User: How can a binder grip a helical surface where a few nonpolar side chains lie among many acidic ones? The target is a MarR family winged helix-turn-helix transcriptional regulator from Hyphomicrobiales.

Target sequence: MREWPLYERPGHLINRAARVMMRLAEGRFRPMGLGVASFPVLTMLRRGEKLSQKELTARVRIEQSSMAQLLARLERDGMIERTPDPNDGRSTLISLSAKAMALLPQIDLAVNVGNEEATAGMSDAEIDLLVHLLQRLIGNLESVREKEEASAEV

Starting 90-residue minibinder: MSREELDRELWEFVRAIIKHLYKLSGGNRELENELVKAYEEAGGDPEKLLRDFRKIADSSEDEKIKKKLEVYYRVLRRRIREYLRRRRRR

In silico complex, binder last:
Amino acid sequence: MREWPLYERPGHLINRAARVMMRLAEGRFRPMGLGVASFPVLTMLRRGEKLSQKELTARVRIEQSSMAQLLARLERDGMIERTPDPNDGRSTLISLSAKAMALLPQIDLAVNVGNEEATAGMSDAEIDLLVHLLQRLIGNLESVREKEEASAEV
Amino acid sequence: MSREELDRELWEFVRAIIKHLYKLSGGNRELENELVKAYEEAGGDPEKLLRDFRKIADSSEDEKIKKKLEVYYRVLRRRIREYLRRRRRR
């Protein structure tokens, strides 16, 4: 039976890496006038998509009150626009402003620099293996979550 | 994605690199001029740009700047490899 000492627990290592990566990312996003929390919204809208707040909340998988606060900040800072939904007069569609669209290459660069720094000294084969193993781990976790949600539905 | 969209995304990314390295170097005008020259002389050939970027990184005498250029060289190389792979269609 495998023992899980602290430095060999995948969950501990992932959480620690996430905390450090988020701190570094915050330092890169701040000069652009962005918080790291904005990144998932920017990603969902990057190709000119127009989505309702409900659709964004479902895709980003954060609480509706947190999404509302994030969108209000992005709108105040001129990063998003709202337009009436032609198919539902009760809702608005959210899209990136020209200002936010102009920042996307810099955002992409910041992400790529962060990944190159995190994988420094690793071969391409080691990086490919790391990515593959992380994808397998995430798939296992999502399967467990889906099974728990299906059992709770009854 | 069209070939035109792939090309546009690549060269926007290259311009972002040049802009960021200028700021990161504390406004080093000589470095910016070398990078812009390499960008213009590449004439849309990403492999030529990568070779010229390598030469700029190797010739830098400031070790702090050289370390940064090496990170950005690897970033650029990875993006160009991905661009070429996607350009071949799958």

Model: It has to cover the nonpolar groups without stranding nearby charges away from water or a partner. Here, binder helices 1 and 4 face the target's Pro105, Leu109 and Val113, with Asp108, Glu116, Glu117, Asp124 and the loop residue Arg47 around them. All structures and effects described here come from computational prediction, not measurement. Each variant is built on the template, meaning the best design so far.

User: What does Phe13Gln/Arg81Gln do to the binder?

Model: Phe13 in helix 1 rests against the target's Asp108, Leu109 and Asn112, while Arg81 in helix 4 forms a salt bridge with Asp124. Predicted affinity is lower, so the template stays. Gln13 touches Pro105 and Leu109 and hydrogen-bonds to the Pro105 backbone, but Gln81 has no steady partner. Binder Val71 gains contact with Val113, while Glu9, Ala16 and His20 lose Arg47, Pro105 and Leu109, respectively. Losing the ring, the charge or both may be responsible.

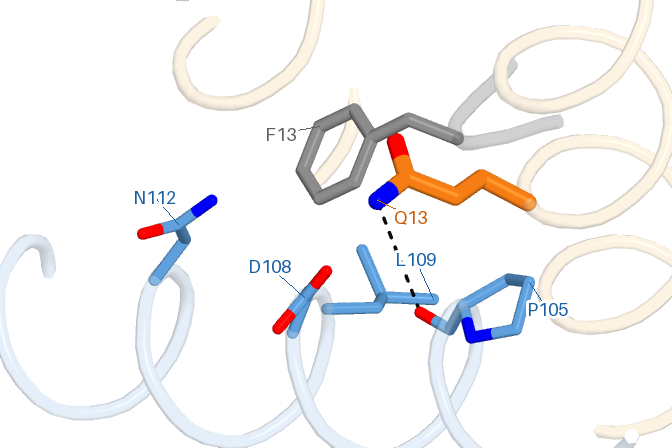
Phe13Gln, with the old side chain gray, the new one orange, and target Pro105, Asp108, Leu109 and Asn112 blue. In every panel, a dashed line is a polar contact in that particular model; the description keeps to bonds found in a majority of the models.

User: And Glu82Gln?

Model: Glu82 in helix 4 makes no lasting contact with the target. Predicted affinity is about the same, and the replacement is not kept. Gln82 finds no partner either, which probably explains why.

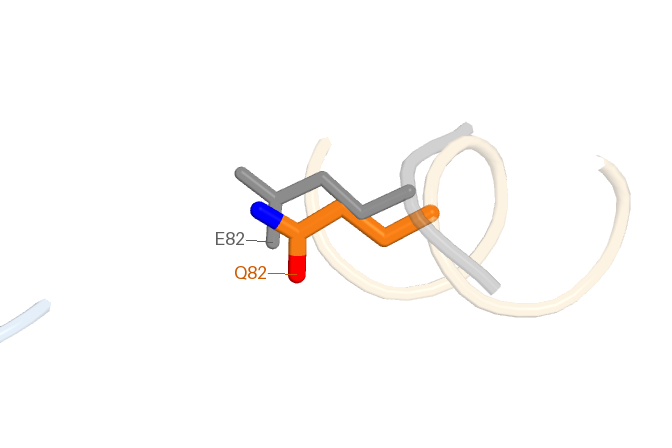
Glu82Gln, with no target residue close enough to draw.

User: What about Ala16Ile/Arg78Trp?

Model: Ala16 in helix 1 sits against the target's Pro105 and Gln106, and Arg78 in helix 4 pairs with Glu116. This variant has far lower predicted affinity and is dropped. It cannot be placed reliably on the target. Crowding at position 16 and a lost salt bridge at 78 are both plausible causes.

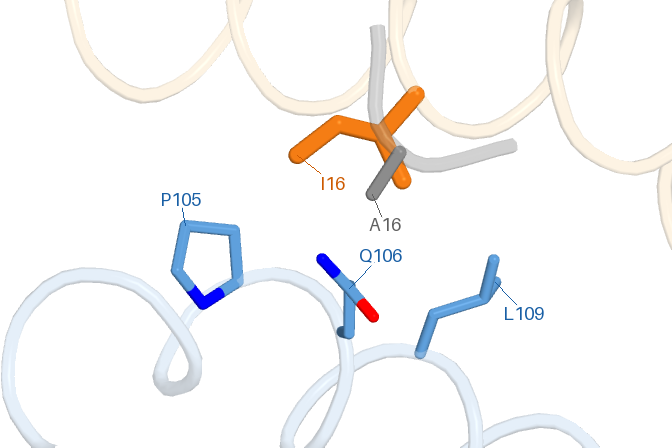
Ala16Ile beside target Pro105, Gln106 and Leu109.

User: How does Glu9Tyr fare?

Model: Glu9 in helix 1 forms a salt bridge with the target's Arg47. Predicted affinity hardly moves, so glutamate stays. Tyr9 lies against Pro105 and hydrogen-bonds to Asp108. Binder Val71 gains contact with Glu116, while Phe13 loses Asn112 and Ala16 loses Pro105. The gains and losses may cancel.

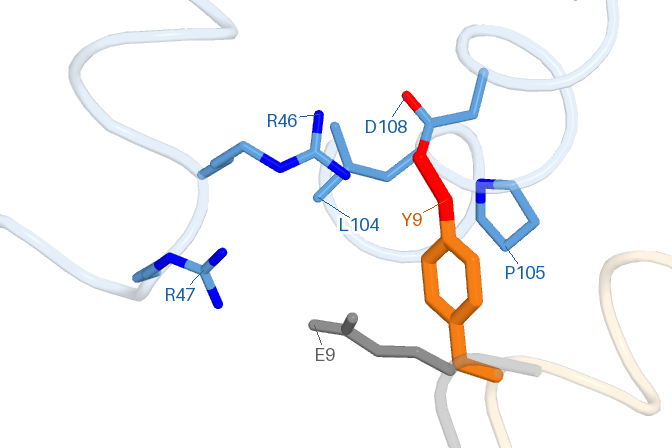
Glu9Tyr with target Arg46, Arg47, Leu104, Pro105 and Asp108.

User: What happens with Phe13Val/Arg74Asn?

Model: Phe13 covers the target's Asp108, Leu109 and Asn112, and Arg74 in helix 4 lies along Glu116, pairing with its charge. Predicted affinity is much lower, and the template stands. No dependable bound arrangement emerges. Both variants lacking Phe13 suffer, suggesting that its broad ring matters, but each also removes an arginine salt bridge.

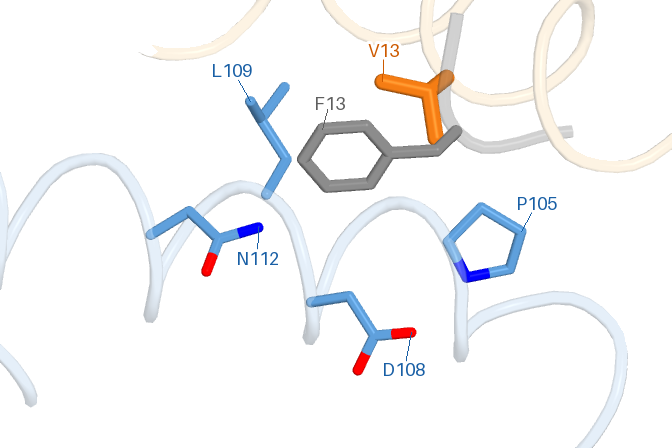
Phe13Val with target Pro105, Asp108, Leu109 and Asn112.

User: And Val71Leu?

Model: Val71 in helix 4 only grazes the target's Val113, Glu116 and Glu117. Predicted affinity is higher, and this variant becomes the template. Leu71 settles against Glu116 and Glu117, probably because its extra length reaches the nonpolar carbons that even acidic residues offer.

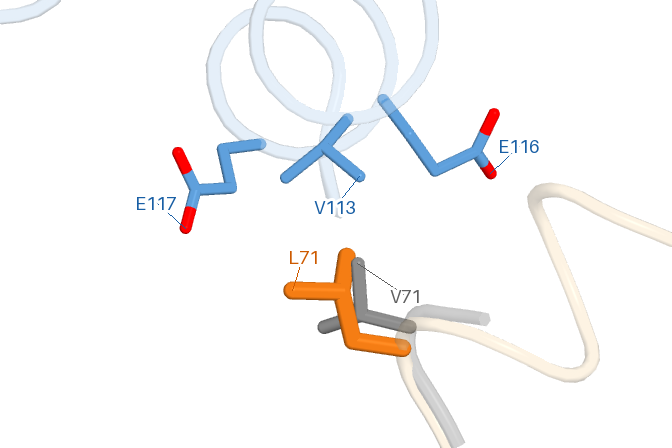
Val71Leu beside target Val113, Glu116 and Glu117.

User: What does Met1Gln/Leu71His do?

Model: Met1, in the binder's opening loop, touches the target's Arg47, and Leu71 meets Glu116 and Glu117. The pair gives far lower predicted affinity and is discarded. Its placement is too uncertain to assign contacts. A polar, rigid histidine may substitute poorly for leucine, though Gln1 could contribute too.

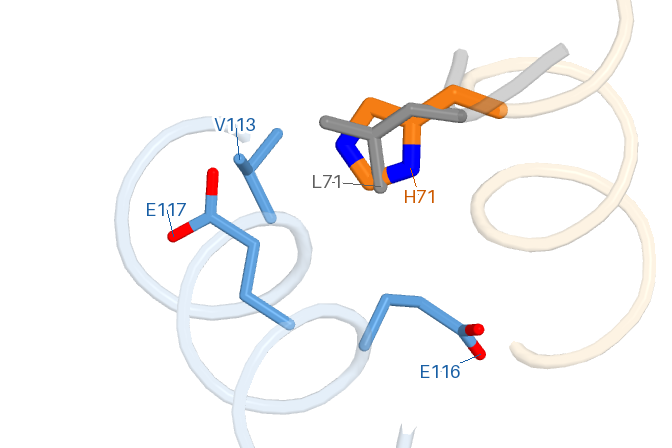
Leu71His beside target Val113, Glu116 and Glu117.

User: How about Ser59Glu?

Model: Ser59 in helix 3 has no steady target partner. Predicted affinity is essentially unchanged, so serine remains. Glu59 also stays out of the interface, where its charge presumably matters little.

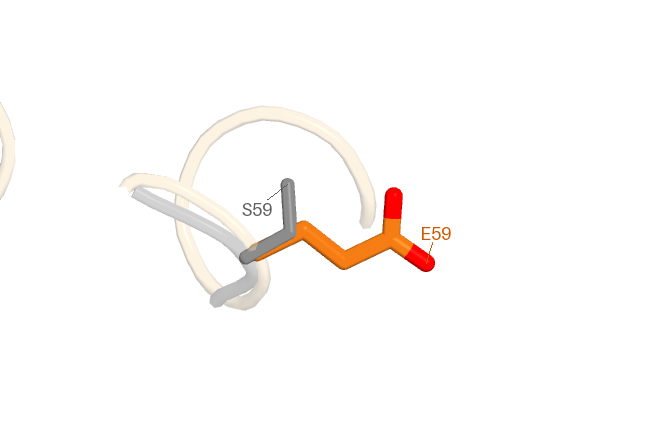
Ser59Glu, with no target residue near enough to show.

User: And Arg79Lys?

Model: Arg79 in helix 4 just brushes the target's Asp108 and Asn112. With lysine, predicted affinity is higher, and the replacement joins Leu71 in the template. Lys79 forms a salt bridge with Asp108, while binder Glu9 switches from the target's Arg47 to Arg46. Since the charge is conserved, the shorter side chain probably positions it better.

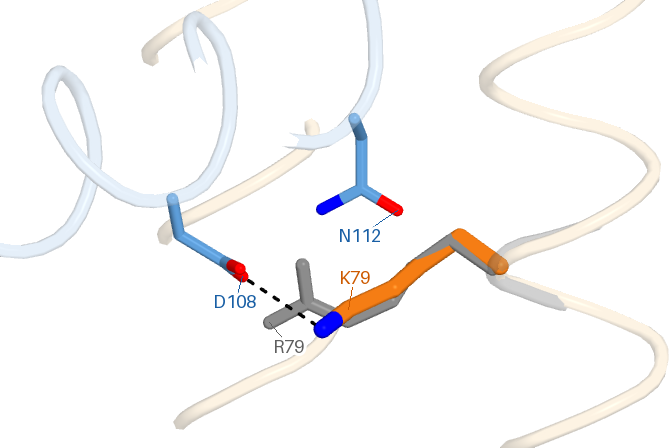
Arg79Lys with target Asp108 and Asn112.

User: What comes of Met1Leu/Arg54Lys?

Model: Met1 leans on the target's Arg47, whereas Arg54 in helix 3 has no stable target contact. Predicted affinity stays about level, and neither replacement is kept. Leu1 still touches Arg47, Lys54 remains unengaged, and binder Glu9 regains its Arg47 salt bridge, apparently with little net benefit.

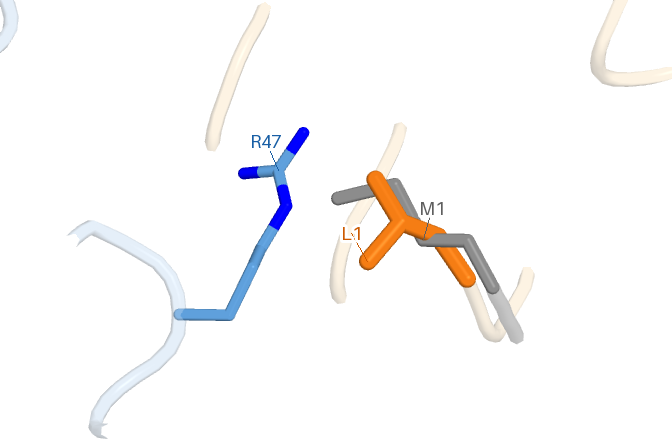
Met1Leu beside target Arg47.

User: What about His20Met/Arg86Glu?

Model: His20 in helix 1 contacts the target's Leu109, and Arg86 in helix 4 sits near the likewise positive Arg47. Predicted affinity is higher, so both replacements enter the template. Met20 rests on Leu109, Glu86 has no steady partner, and binder Glu9 returns from Arg46 to Arg47. A more hydrophobic contact, relief of repulsion or both could account for the gain.

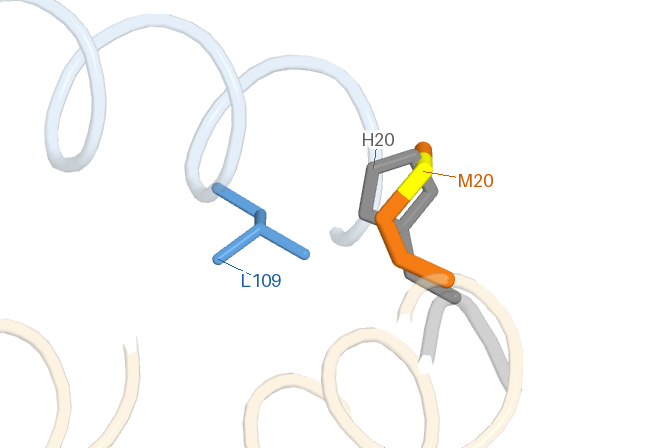
His20Met beside target Leu109.

User: And Leu71Ala?

Model: Leu71 lies against the target's Glu116 and Glu117. Alanine makes predicted affinity far lower, so leucine stays. The binder no longer has a convincing modelled position. This single replacement suggests that nonpolar reach matters here, with alanine too short, valine intermediate and leucine the best fit tried.

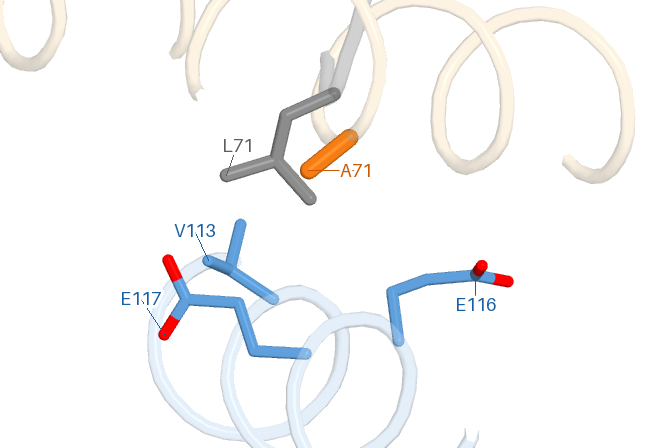
Leu71Ala beside target Val113, Glu116 and Glu117.

User: How does Met1Leu/Glu12Gly fare?

Model: Met1 touches the target's Arg47, and Glu12 in helix 1 touches Pro105. There is little change in predicted affinity, and the template is retained. Leu1 keeps the Arg47 contact, Gly12 scarcely reaches Pro105, and binder Ala16 gains contact with Leu109, perhaps compensating.

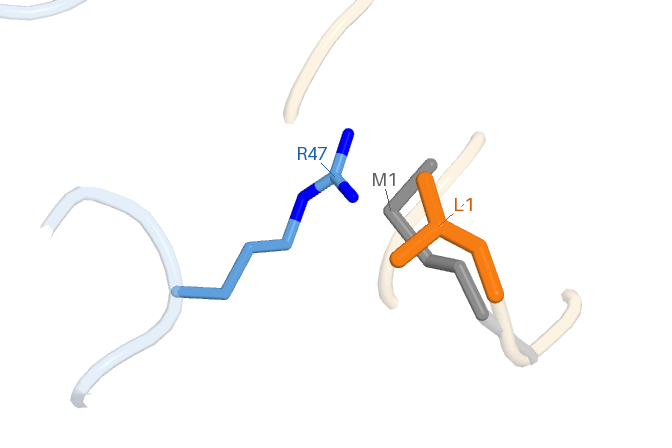
Met1Leu with target Arg47.

User: And Met1Leu alone?

Model: Met1 again starts against the target's Arg47. Predicted affinity is similar, so methionine stays. Leu1 makes the same contact, suggesting that either nonpolar side chain serves.

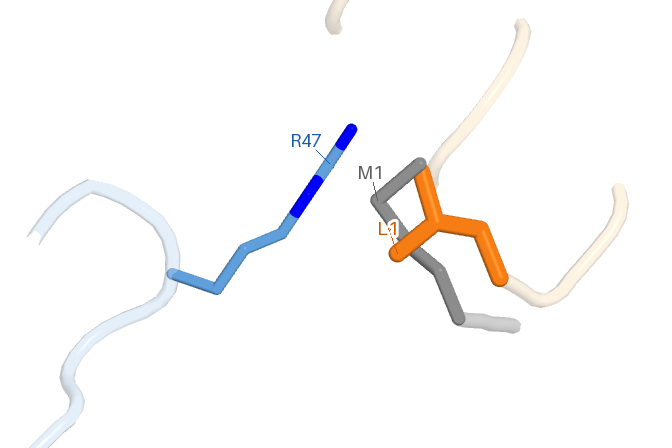
Met1Leu next to target Arg47.

User: What about Glu12Gly alone?

Model: Glu12 rests on the target's Pro105. Predicted affinity holds roughly steady, and glycine is not adopted. The Pro105 contact fades while binder Ala16 again picks up Leu109, so the glutamate side chain appears dispensable.

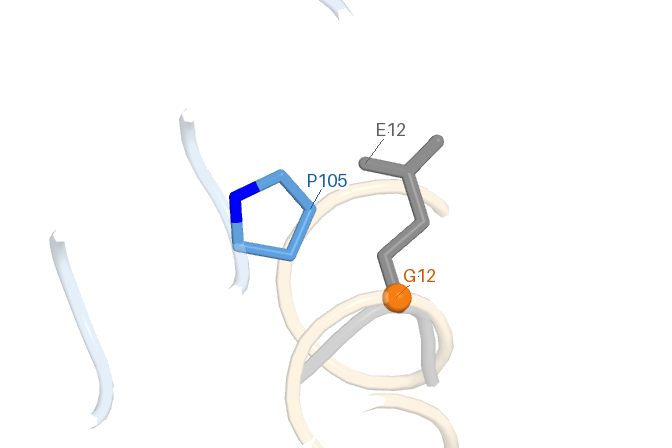
Glu12Gly beside target Pro105.

User: What does Ile17Met do?

Model: Ile17 in helix 1 presses against the target's Leu109. Predicted affinity is about the same, leaving isoleucine in place. Met17 also meets Leu109, probably supplying comparable nonpolar surface.

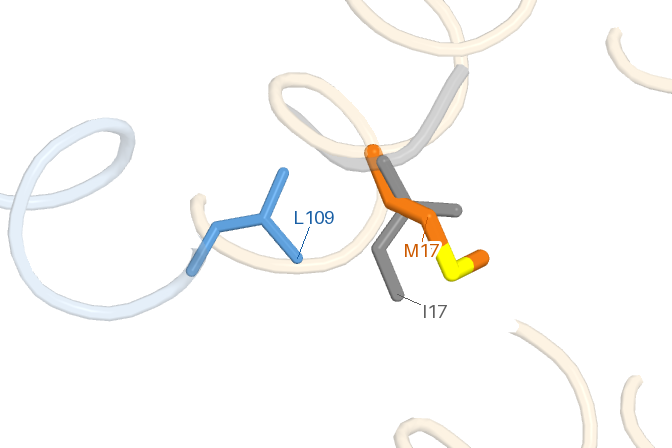
Ile17Met beside target Leu109.

User: Which design is best overall?

Model: The template carrying His20Met/Val71Leu/Arg79Lys/Arg86Glu. Its predicted affinity is far higher than the starting design's, and its interface is modelled with confidence.

Final sequence: MSREELDRELWEFVRAIIKMLYKLSGGNRELENELVKAYEEAGGDPEKLLRDFRKIADSSEDEKIKKKLELYYRVLRRKIREYLRERRRR

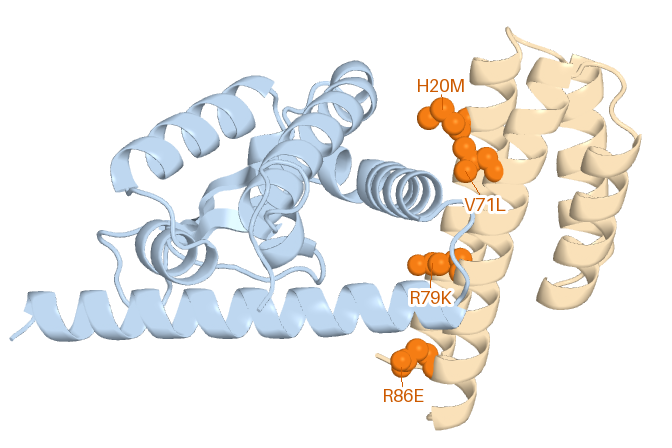
The final complex, with the target pale blue, the binder pale orange and side chains that differ from the start as orange spheres.

User: What does this target want from a binder?

Model: The predictions favor a nonpolar center bordered by positive charges. Binder Phe13, Ile17, Met20 and Tyr72 gather around the target's Leu109, Tyr72 and Val75 cover Val113, and small Ala16 meets Pro105. Leucine at binder position 71 extends the packing to Glu116 and Glu117. Among the salt bridges, binder Lys79 pairs with Asp108, Arg74 and Arg78 with Glu116, and Arg78 and Arg81 with Asp124. Leu71 and Lys79 have the clearest individual support, while the case for the others rests largely on modelled contacts or paired replacements.

Binder positions 1, 9, 12 and 17 tolerate the alternatives tried. The predictions argue against shrinking position 71 to alanine. More tentatively, they disfavor histidine there, losing the ring at 13, adding bulk at 16, removing the arginines that face target acids, and leaving a positive charge at 86 near the target's Arg47.